Designing a helical minibinder for an ESAT-6-like protein

The target is an ESAT-6-like protein, or possibly one domain of it. Its site runs along helices on either side of a loop and mixes nonpolar, aromatic and charged side chains.

Target sequence: MSGQFRTTAEEMRAFSGRIAEVNSSIQQELSRLNSLVSSITSGWQGQAASAYHQLQEQWNEDATKLNRVLDEIKQAIDATTQQYSATEEDQRSSLSNVQAHFG

The starting binder, a 64-residue design with two helices: DEDFIKRLRKVQKFISKISDRLEKFAEKLDDDDDDGDDELVDALKSIIELLEELSDELNEFIDD

Folding the sequences together gives this model.
Amino acid sequence: MSGQFRTTAEEMRAFSGRIAEVNSSIQQELSRLNSLVSSITSGWQGQAASAYHQLQEQWNEDATKLNRVLDEIKQAIDATTQQYSATEEDQRSSLSNVQAHFG
Amino acid sequence: DEDFIKRLRKVQKFISKISDRLEKFAEKLDDDDDDGDDELVDALKSIIELLEELSDELNEFIDD
């Protein structure tokens, strides 16, 4: 019955919030990964350390790109939900606008 | 919006590539059975789970 999928402002804001939370957790775990690699490879020389650092470079680059594209999605969603919030504010401010004489 | 859905699909494909890369890395480390790798494997698995969660969120908007 309520299986229909809706993209209301409230649902879009919840989606944007979940994206931001998950991305923040991903960035925290990446920071943990970076620290672990540094700790594990501390003092190492040669191919073993280089392999870990190459993988580290790869996931940091991927995380940067992911963060950017998620931010673009979040901004698009926030702009849409901000439109709804502005509409509600206009309704509450209508009394002061009437006093300002509006043609 | 079809352009918005296309962007979500591209992001989801990118997430899948990252997750696949991290899974392969975790499998290599787990196969070594080295004590230093346990925390690294755990952190990788945590990120993979978060990426899957993010992909699931995107699917609910893409689902069509």

All structures and binding effects here are computed, and none is measured. Residues belong to the binder unless assigned to the target. Each mutant is made from the running best and compared with it, beginning with the starting design.

1. Leu22, in helix 1, rests on target Trp59, and Leu40, in helix 2, on target Leu33, Leu36, Ile40 and Tyr52. Does the Leu22Arg/Leu40Met mutant lose affinity for the target? Yes, predicted affinity is lost. Met40 keeps the leucine's partners and adds target Val37, but Arg22 finds no lasting partner. Putting a charge at a nonpolar contact is the likelier cost.

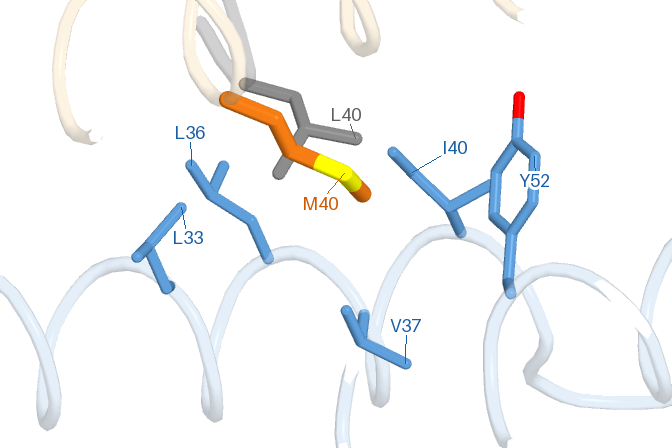
Leu40Met near target Leu33, Leu36, Val37, Ile40 and Tyr52, with the old side chain gray, the new one orange and target residues blue. Each close-up shows one of several predicted models, with close polar atoms joined by dashes; some don't hold up in repeat predictions, and the text doesn't count them.

2. Asp32, late in helix 1, has no lasting target contact, while Ala43 in helix 2 touches target Leu33. Assess whether Asp32Arg/Ala43Val damages binding. It doesn't; predicted binding improves, and this becomes the running best. Arg32 lies against target Trp44 and Tyr52, and Val43 reaches target Arg32, Leu33 and Leu36. Arginine suits aromatic faces and valine adds nonpolar surface, so either may help.

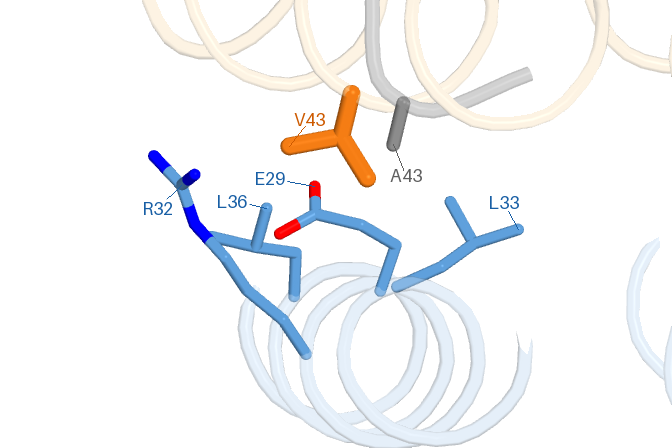
Ala43Val beside target Glu29, Arg32, Leu33 and Leu36.

3. Arg21 hydrogen-bonds to target Gln58, touches target Trp59 and forms a salt bridge with target Asp62. Arg32 covers target Trp44 and Tyr52, and Leu40 meets target Leu33, Leu36 and Ile40. Is Arg21Phe/Arg32His/Leu40Ile a gain-of-affinity combination? No, it sharply reduces predicted affinity. The complex cannot be modelled reliably, so contacts cannot show which mutation is responsible.

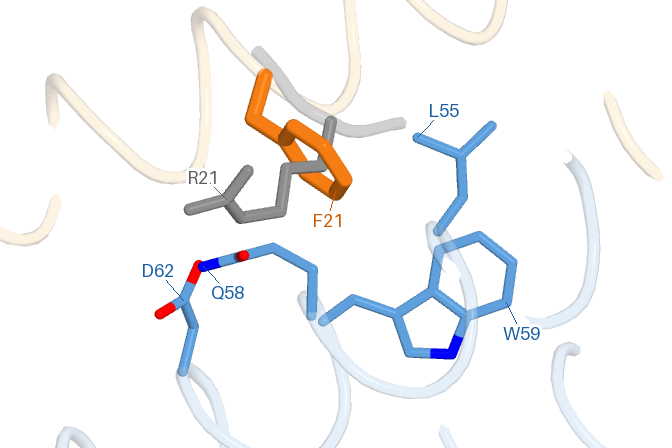
Arg21Phe with target Leu55, Gln58, Trp59 and Asp62.

4. Leu29 touches target Tyr52, while Glu39 pairs with target Arg32 and leans on target Leu36. Does the Leu29Phe/Glu39Met mutant lose affinity? Yes, modelled affinity falls. Phe29 stays on target Tyr52 and Met39 on target Leu36, but methionine cannot form the salt bridge. Arg7 also loses its bridge to target Glu72, so weaker charge pairing may explain the decline.

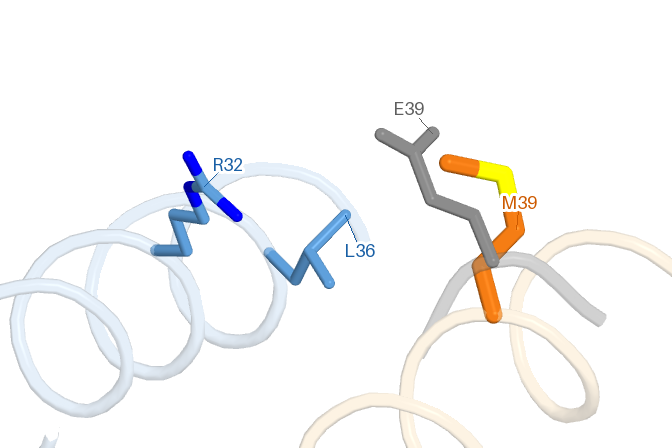
Glu39Met beside target Arg32 and Leu36.

5. Phe14 lies over target Lys65 and Leu66, and Leu58, late in helix 2, meets target Phe15. Assess whether Phe14Val/Leu58His damages binding. It does; predicted binding suffers. Both keep their partners and His58 adds target Ile19, while Lys17 comes near the like charge of target Lys65. Valine may cover too little surface, or histidine may be too polar here.

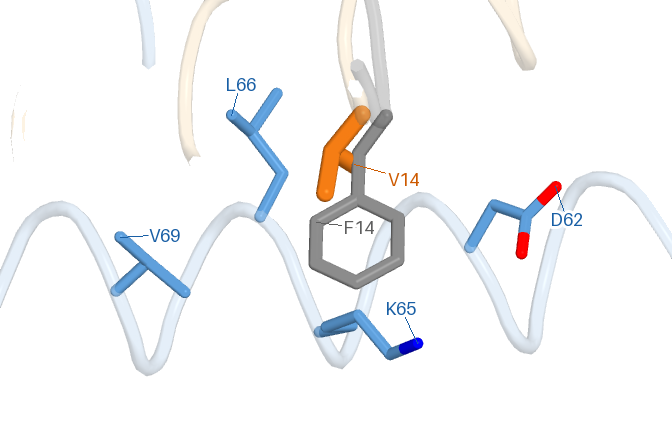
Phe14Val near target Asp62, Lys65, Leu66 and Val69.

6. Phe14 contacts target Lys65 and Leu66, whereas the terminal Asp64 has no regular partner. Is Phe14Tyr/Asp64Gln a gain-of-affinity pair? Yes, computed affinity improves, giving a new running best. Tyr14 keeps both partners and reaches target Val69, while Gln64 stays free. The extended ring may help, though removing a negative charge could also contribute.

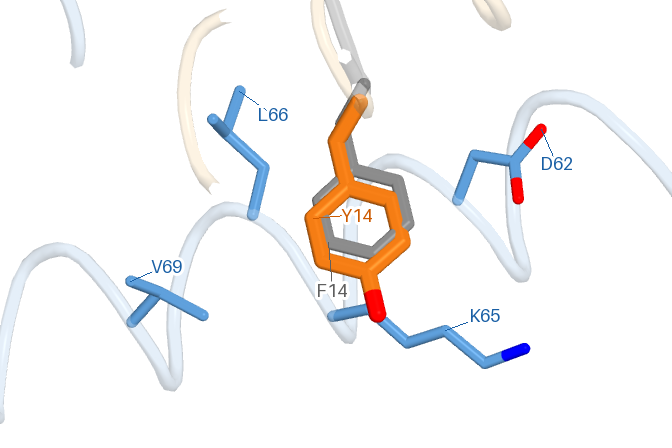
Phe14Tyr against target Asp62, Lys65, Leu66 and Val69.

7. Arg7 lies along target Val69 and Ile73 and pairs with target Glu72, while Leu44 touches target Leu33. Does the Arg7Glu/Leu44Tyr mutant lose affinity? Yes, the predicted loss is large. Glu7 retains only target Ile73, and Tyr44 stays on target Leu33. The reversed charge probably repels target Glu72, and tyrosine may be too bulky for its place.

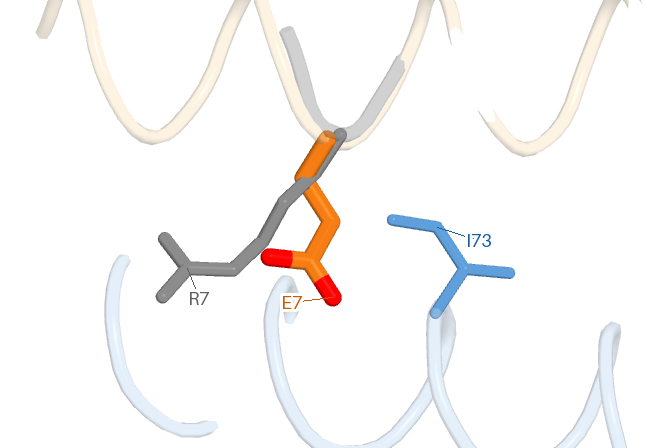
Arg7Glu near target Ile73, with the old binder laid onto the new pose.

8. Phe25 sits among target Val37, Tyr52, Leu55 and Trp59. Ile47 meets target Glu29, Leu30 and Leu33, and Leu58 meets target Phe15. Assess whether Phe25Met/Ile47Thr/Leu58Ile damages binding. It does; binding is predicted to weaken. Met25 shifts to target Leu55 and Gln58, and Ile58 keeps its partner. Thr47 gives up the isoleucine's contacts for target Trp59, suggesting that a smaller, polar residue fits poorly there.

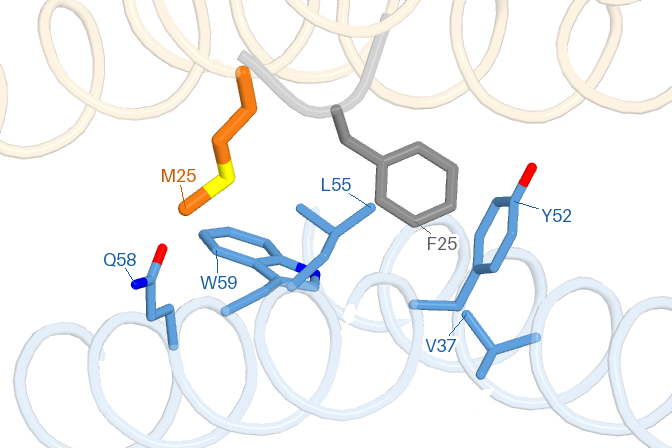
Phe25Met among target Val37, Tyr52, Leu55, Gln58 and Trp59.

9. Lys28 touches target Tyr52 and Leu55, with a backbone hydrogen bond to that tyrosine, and Leu51 rests on target Ile26. Is Lys28Arg/Leu51Arg a gain-of-affinity pair? No, modelled affinity drops steeply. Arg28 keeps the hydrogen bond and lies against target Ala51 and Tyr52, but Arg51 only grazes target Ile26. A charge in place of that nonpolar contact is the more plausible cause.

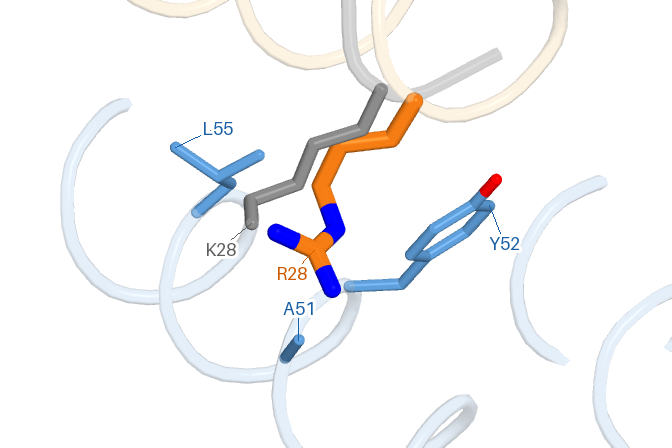
Lys28Arg beside target Ala51, Tyr52 and Leu55.

10. Ile18, midway along helix 1, touches target Asp62 and Ala63, and Arg32 covers target Trp44 and Tyr52. Does the Ile18Asn/Arg32Val mutant lose affinity? Yes, predicted affinity falls greatly. Asn18 moves to target Leu66, Val32 makes no lasting contact, and Phe4 and Arg7 leave target Ile73. Both a polar group within the interface and the lost aromatic contacts could be costly.

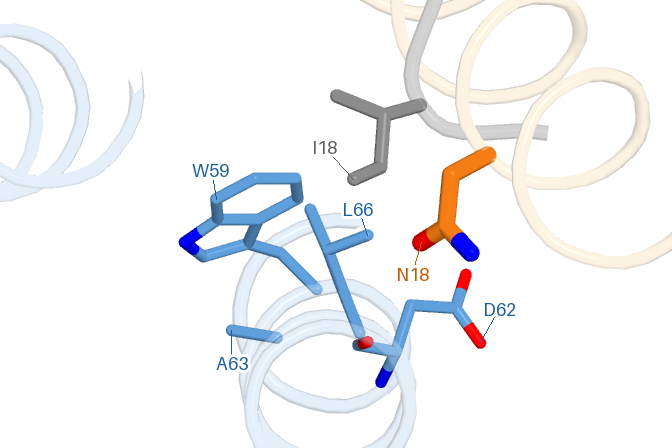
Ile18Asn near target Trp59, Asp62, Ala63 and Leu66.

11. Phe4 touches target Met12, Ile73, Ala76 and Ile77. Leu44 meets target Leu33, and Phe61 meets target Met12 and Phe15. Assess whether Phe4Leu/Leu44Ile/Phe61Glu damages binding. It doesn't; predicted binding improves, and the mutant becomes the running best. Leu4 keeps only target Ile73, Ile44 stays on target Leu33, and Glu61 keeps target Phe15. These reduced contacts do not explain the gain.

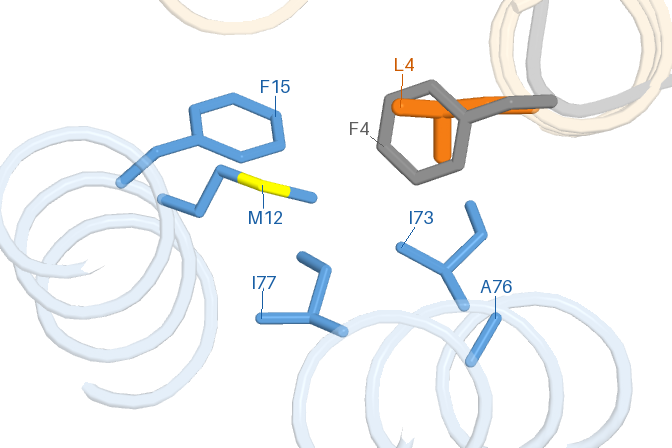
Phe4Leu with target Met12, Phe15, Ile73, Ala76 and Ile77.

12. Arg21 engages target Gln58, Trp59 and Asp62, and Phe25 lies among target Val37, Tyr52, Leu55 and Trp59. Is Arg21Ser/Phe25Met a gain-of-affinity pair? No, computed affinity is essentially unchanged, and the running best stands. Ser21 keeps only target Trp59, and Met25 loses just target Val37. Lys17 takes up the salt bridge to target Asp62, which may compensate for the missing arginine.

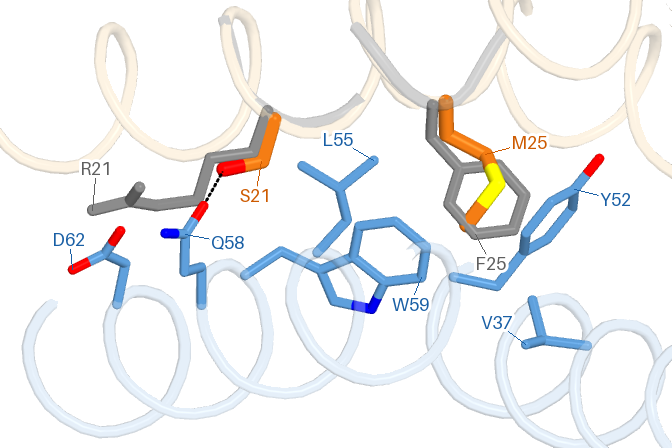
Arg21Ser and Phe25Met with target Val37, Tyr52, Leu55, Gln58, Trp59 and Asp62.

13. Leu22 rests on target Trp59, and Glu61 on target Phe15. Does the Leu22Arg/Glu61Gly mutant lose affinity? Yes, the predicted loss is severe, and no dependable binding arrangement emerges. Arg22 also appeared in the weakened first mutant, which suggests this position needs a nonpolar side chain. Glycine may additionally loosen the end of helix 2.

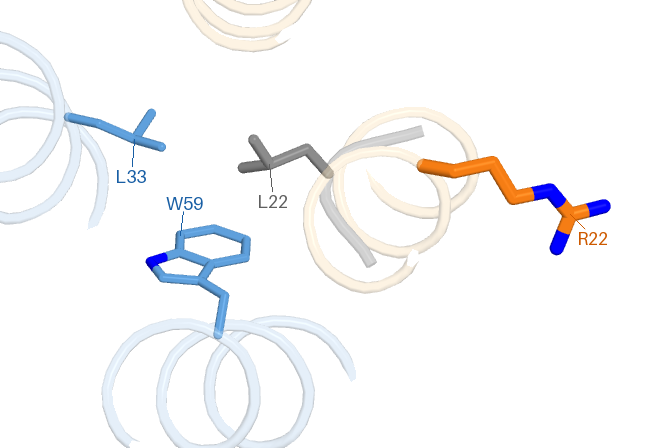
Leu22Arg near target Leu33 and Trp59, with the mutant laid onto the earlier design's pose.

14. Phe25 contacts target Val37, Tyr52, Leu55 and Trp59, and Arg32 contacts target Trp44 and Tyr52. Assess whether Phe25Ala/Arg32Glu damages binding. It does; modelled binding suffers. Ala25 only brushes target Leu55 and Trp59, Glu32 has no lasting partner, and Lys28 loses its hydrogen bond. Every mutant replacing Arg32 has fared worse, which points to the arginine, although it never changed alone.

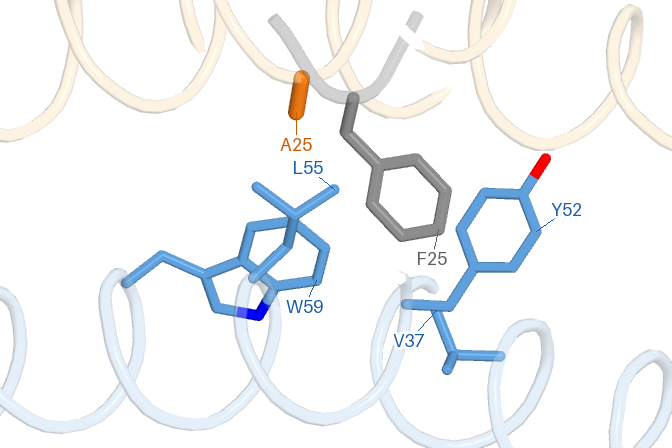
Phe25Ala with target Val37, Tyr52, Leu55 and Trp59.

15. Phe25 again starts among target Val37, Tyr52, Leu55 and Trp59. Leu40 touches target Leu33, Leu36, Val37 and Ile40, and Glu61 touches target Phe15. Is Phe25Ala/Leu40Ala/Glu61Tyr a gain-of-affinity combination? No, predicted affinity is about the same, so it is not adopted. Ala25 touches target Tyr52 and Trp59, with a backbone hydrogen bond to the former. Ala40 keeps only target Leu36, and Tyr61 stays on target Phe15. Bulk at 25 and 40 seems dispensable, unless the tyrosine offsets its loss.

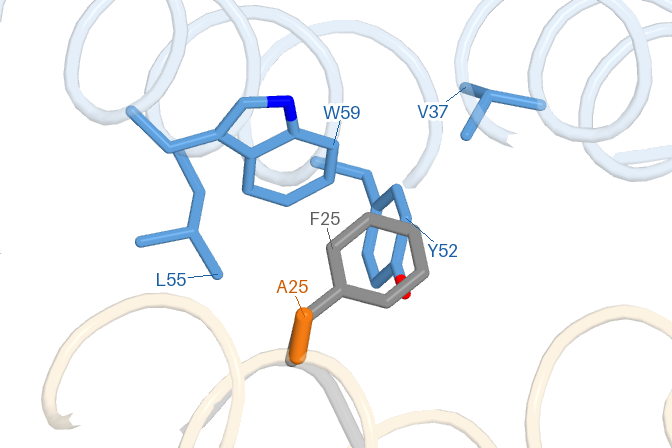
Phe25Ala beside target Val37, Tyr52, Leu55 and Trp59.

16. Val11 meets target Leu66, Val69 and Leu70, and Lys17 touches target Asp62. Does the Val11Ala/Lys17Arg mutant lose affinity? No, computed affinity is roughly preserved, and the running best is retained. Ala11 makes only glancing contacts, while Arg17 forms a salt bridge with target Asp62 but approaches the like charge of target Lys65. Gains and losses may cancel.

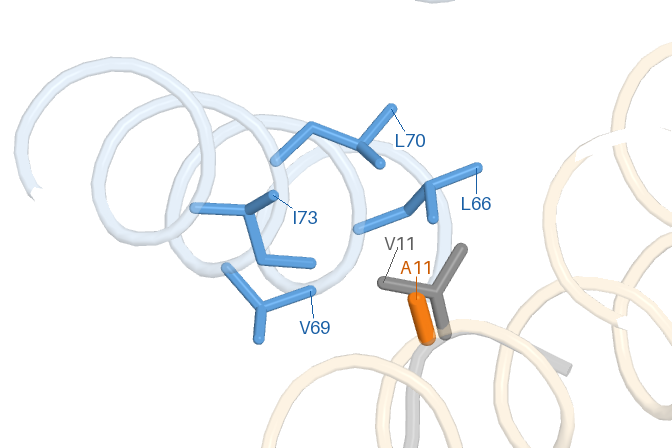
Val11Ala near target Leu66, Val69, Leu70 and Ile73.

17. Asp3 has no regular target contact. Arg7 lies on target Val69 and Ile73 and pairs with target Glu72, and Leu58 meets target Phe15. Assess whether Asp3Glu/Arg7Lys/Leu58Ile damages binding. It doesn't; predicted binding is stable, and the running best remains. Glu3 stays free, Lys7 preserves the salt bridge, and Ile58 just skims target Phe15. Either positive side chain appears to serve at position 7.

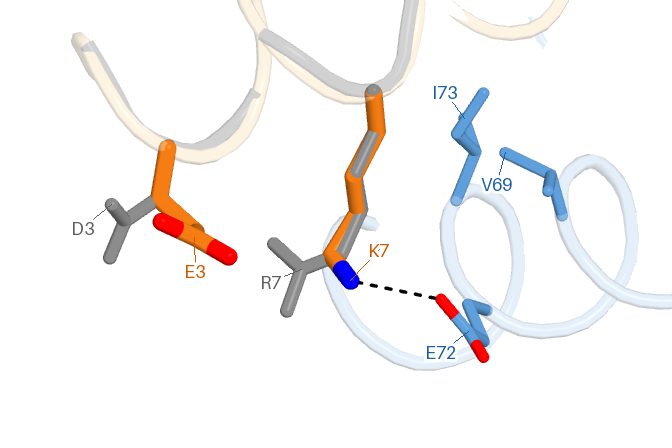
Asp3Glu and Arg7Lys with target Val69, Glu72 and Ile73.

The best design overall is mutant 11, which carries Phe4Leu/Phe14Tyr/Asp32Arg/Ala43Val/Leu44Ile/Phe61Glu/Asp64Gln. It is predicted to bind far better than the starting design, with a confidently modelled interface.

Final sequence: DEDLIKRLRKVQKYISKISDRLEKFAEKLDDRDDDGDDELVDVIKSIIELLEELSDELNEEIDQ

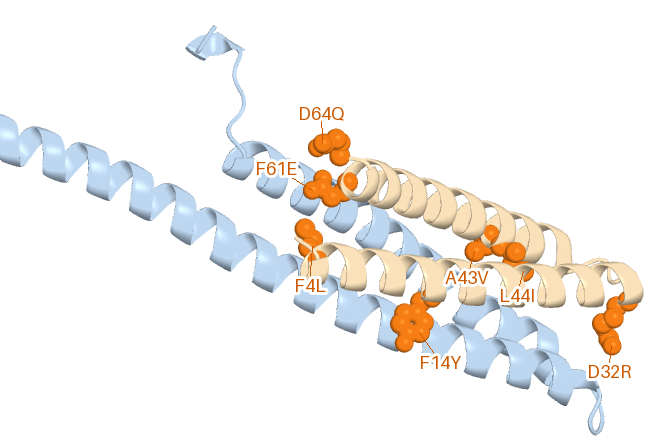
The final complex, with the target pale blue, the binder pale orange and side chains that differ from the start shown as orange spheres.

Since mutations always came in groups, the preferences of single positions are inferences. The predictions favor a nonpolar face spanning both helices: Ile18 by target Ala63, Leu22 on target Trp59, Val43 and Ile47 around target Leu33, and Leu51 on target Ile26. They favor an aliphatic residue at 44 and an aromatic one, tyrosine in the best design, at 14 over target Lys65 and Leu66.

Around that face, they favor Arg32 against target Trp44 and Tyr52, a positive side chain at 7 for target Glu72, another at 21 or 17 for target Asp62, and Glu39 opposite target Arg32. Positions 4, 11, 25 and 40 tolerate smaller side chains in some combinations, and 61 accepts glutamate or tyrosine. The predictions argue against arginine at 22 or 51, polar residues at 18, 47 or 58, a negative charge at 7, and giving up the binder's Arg32.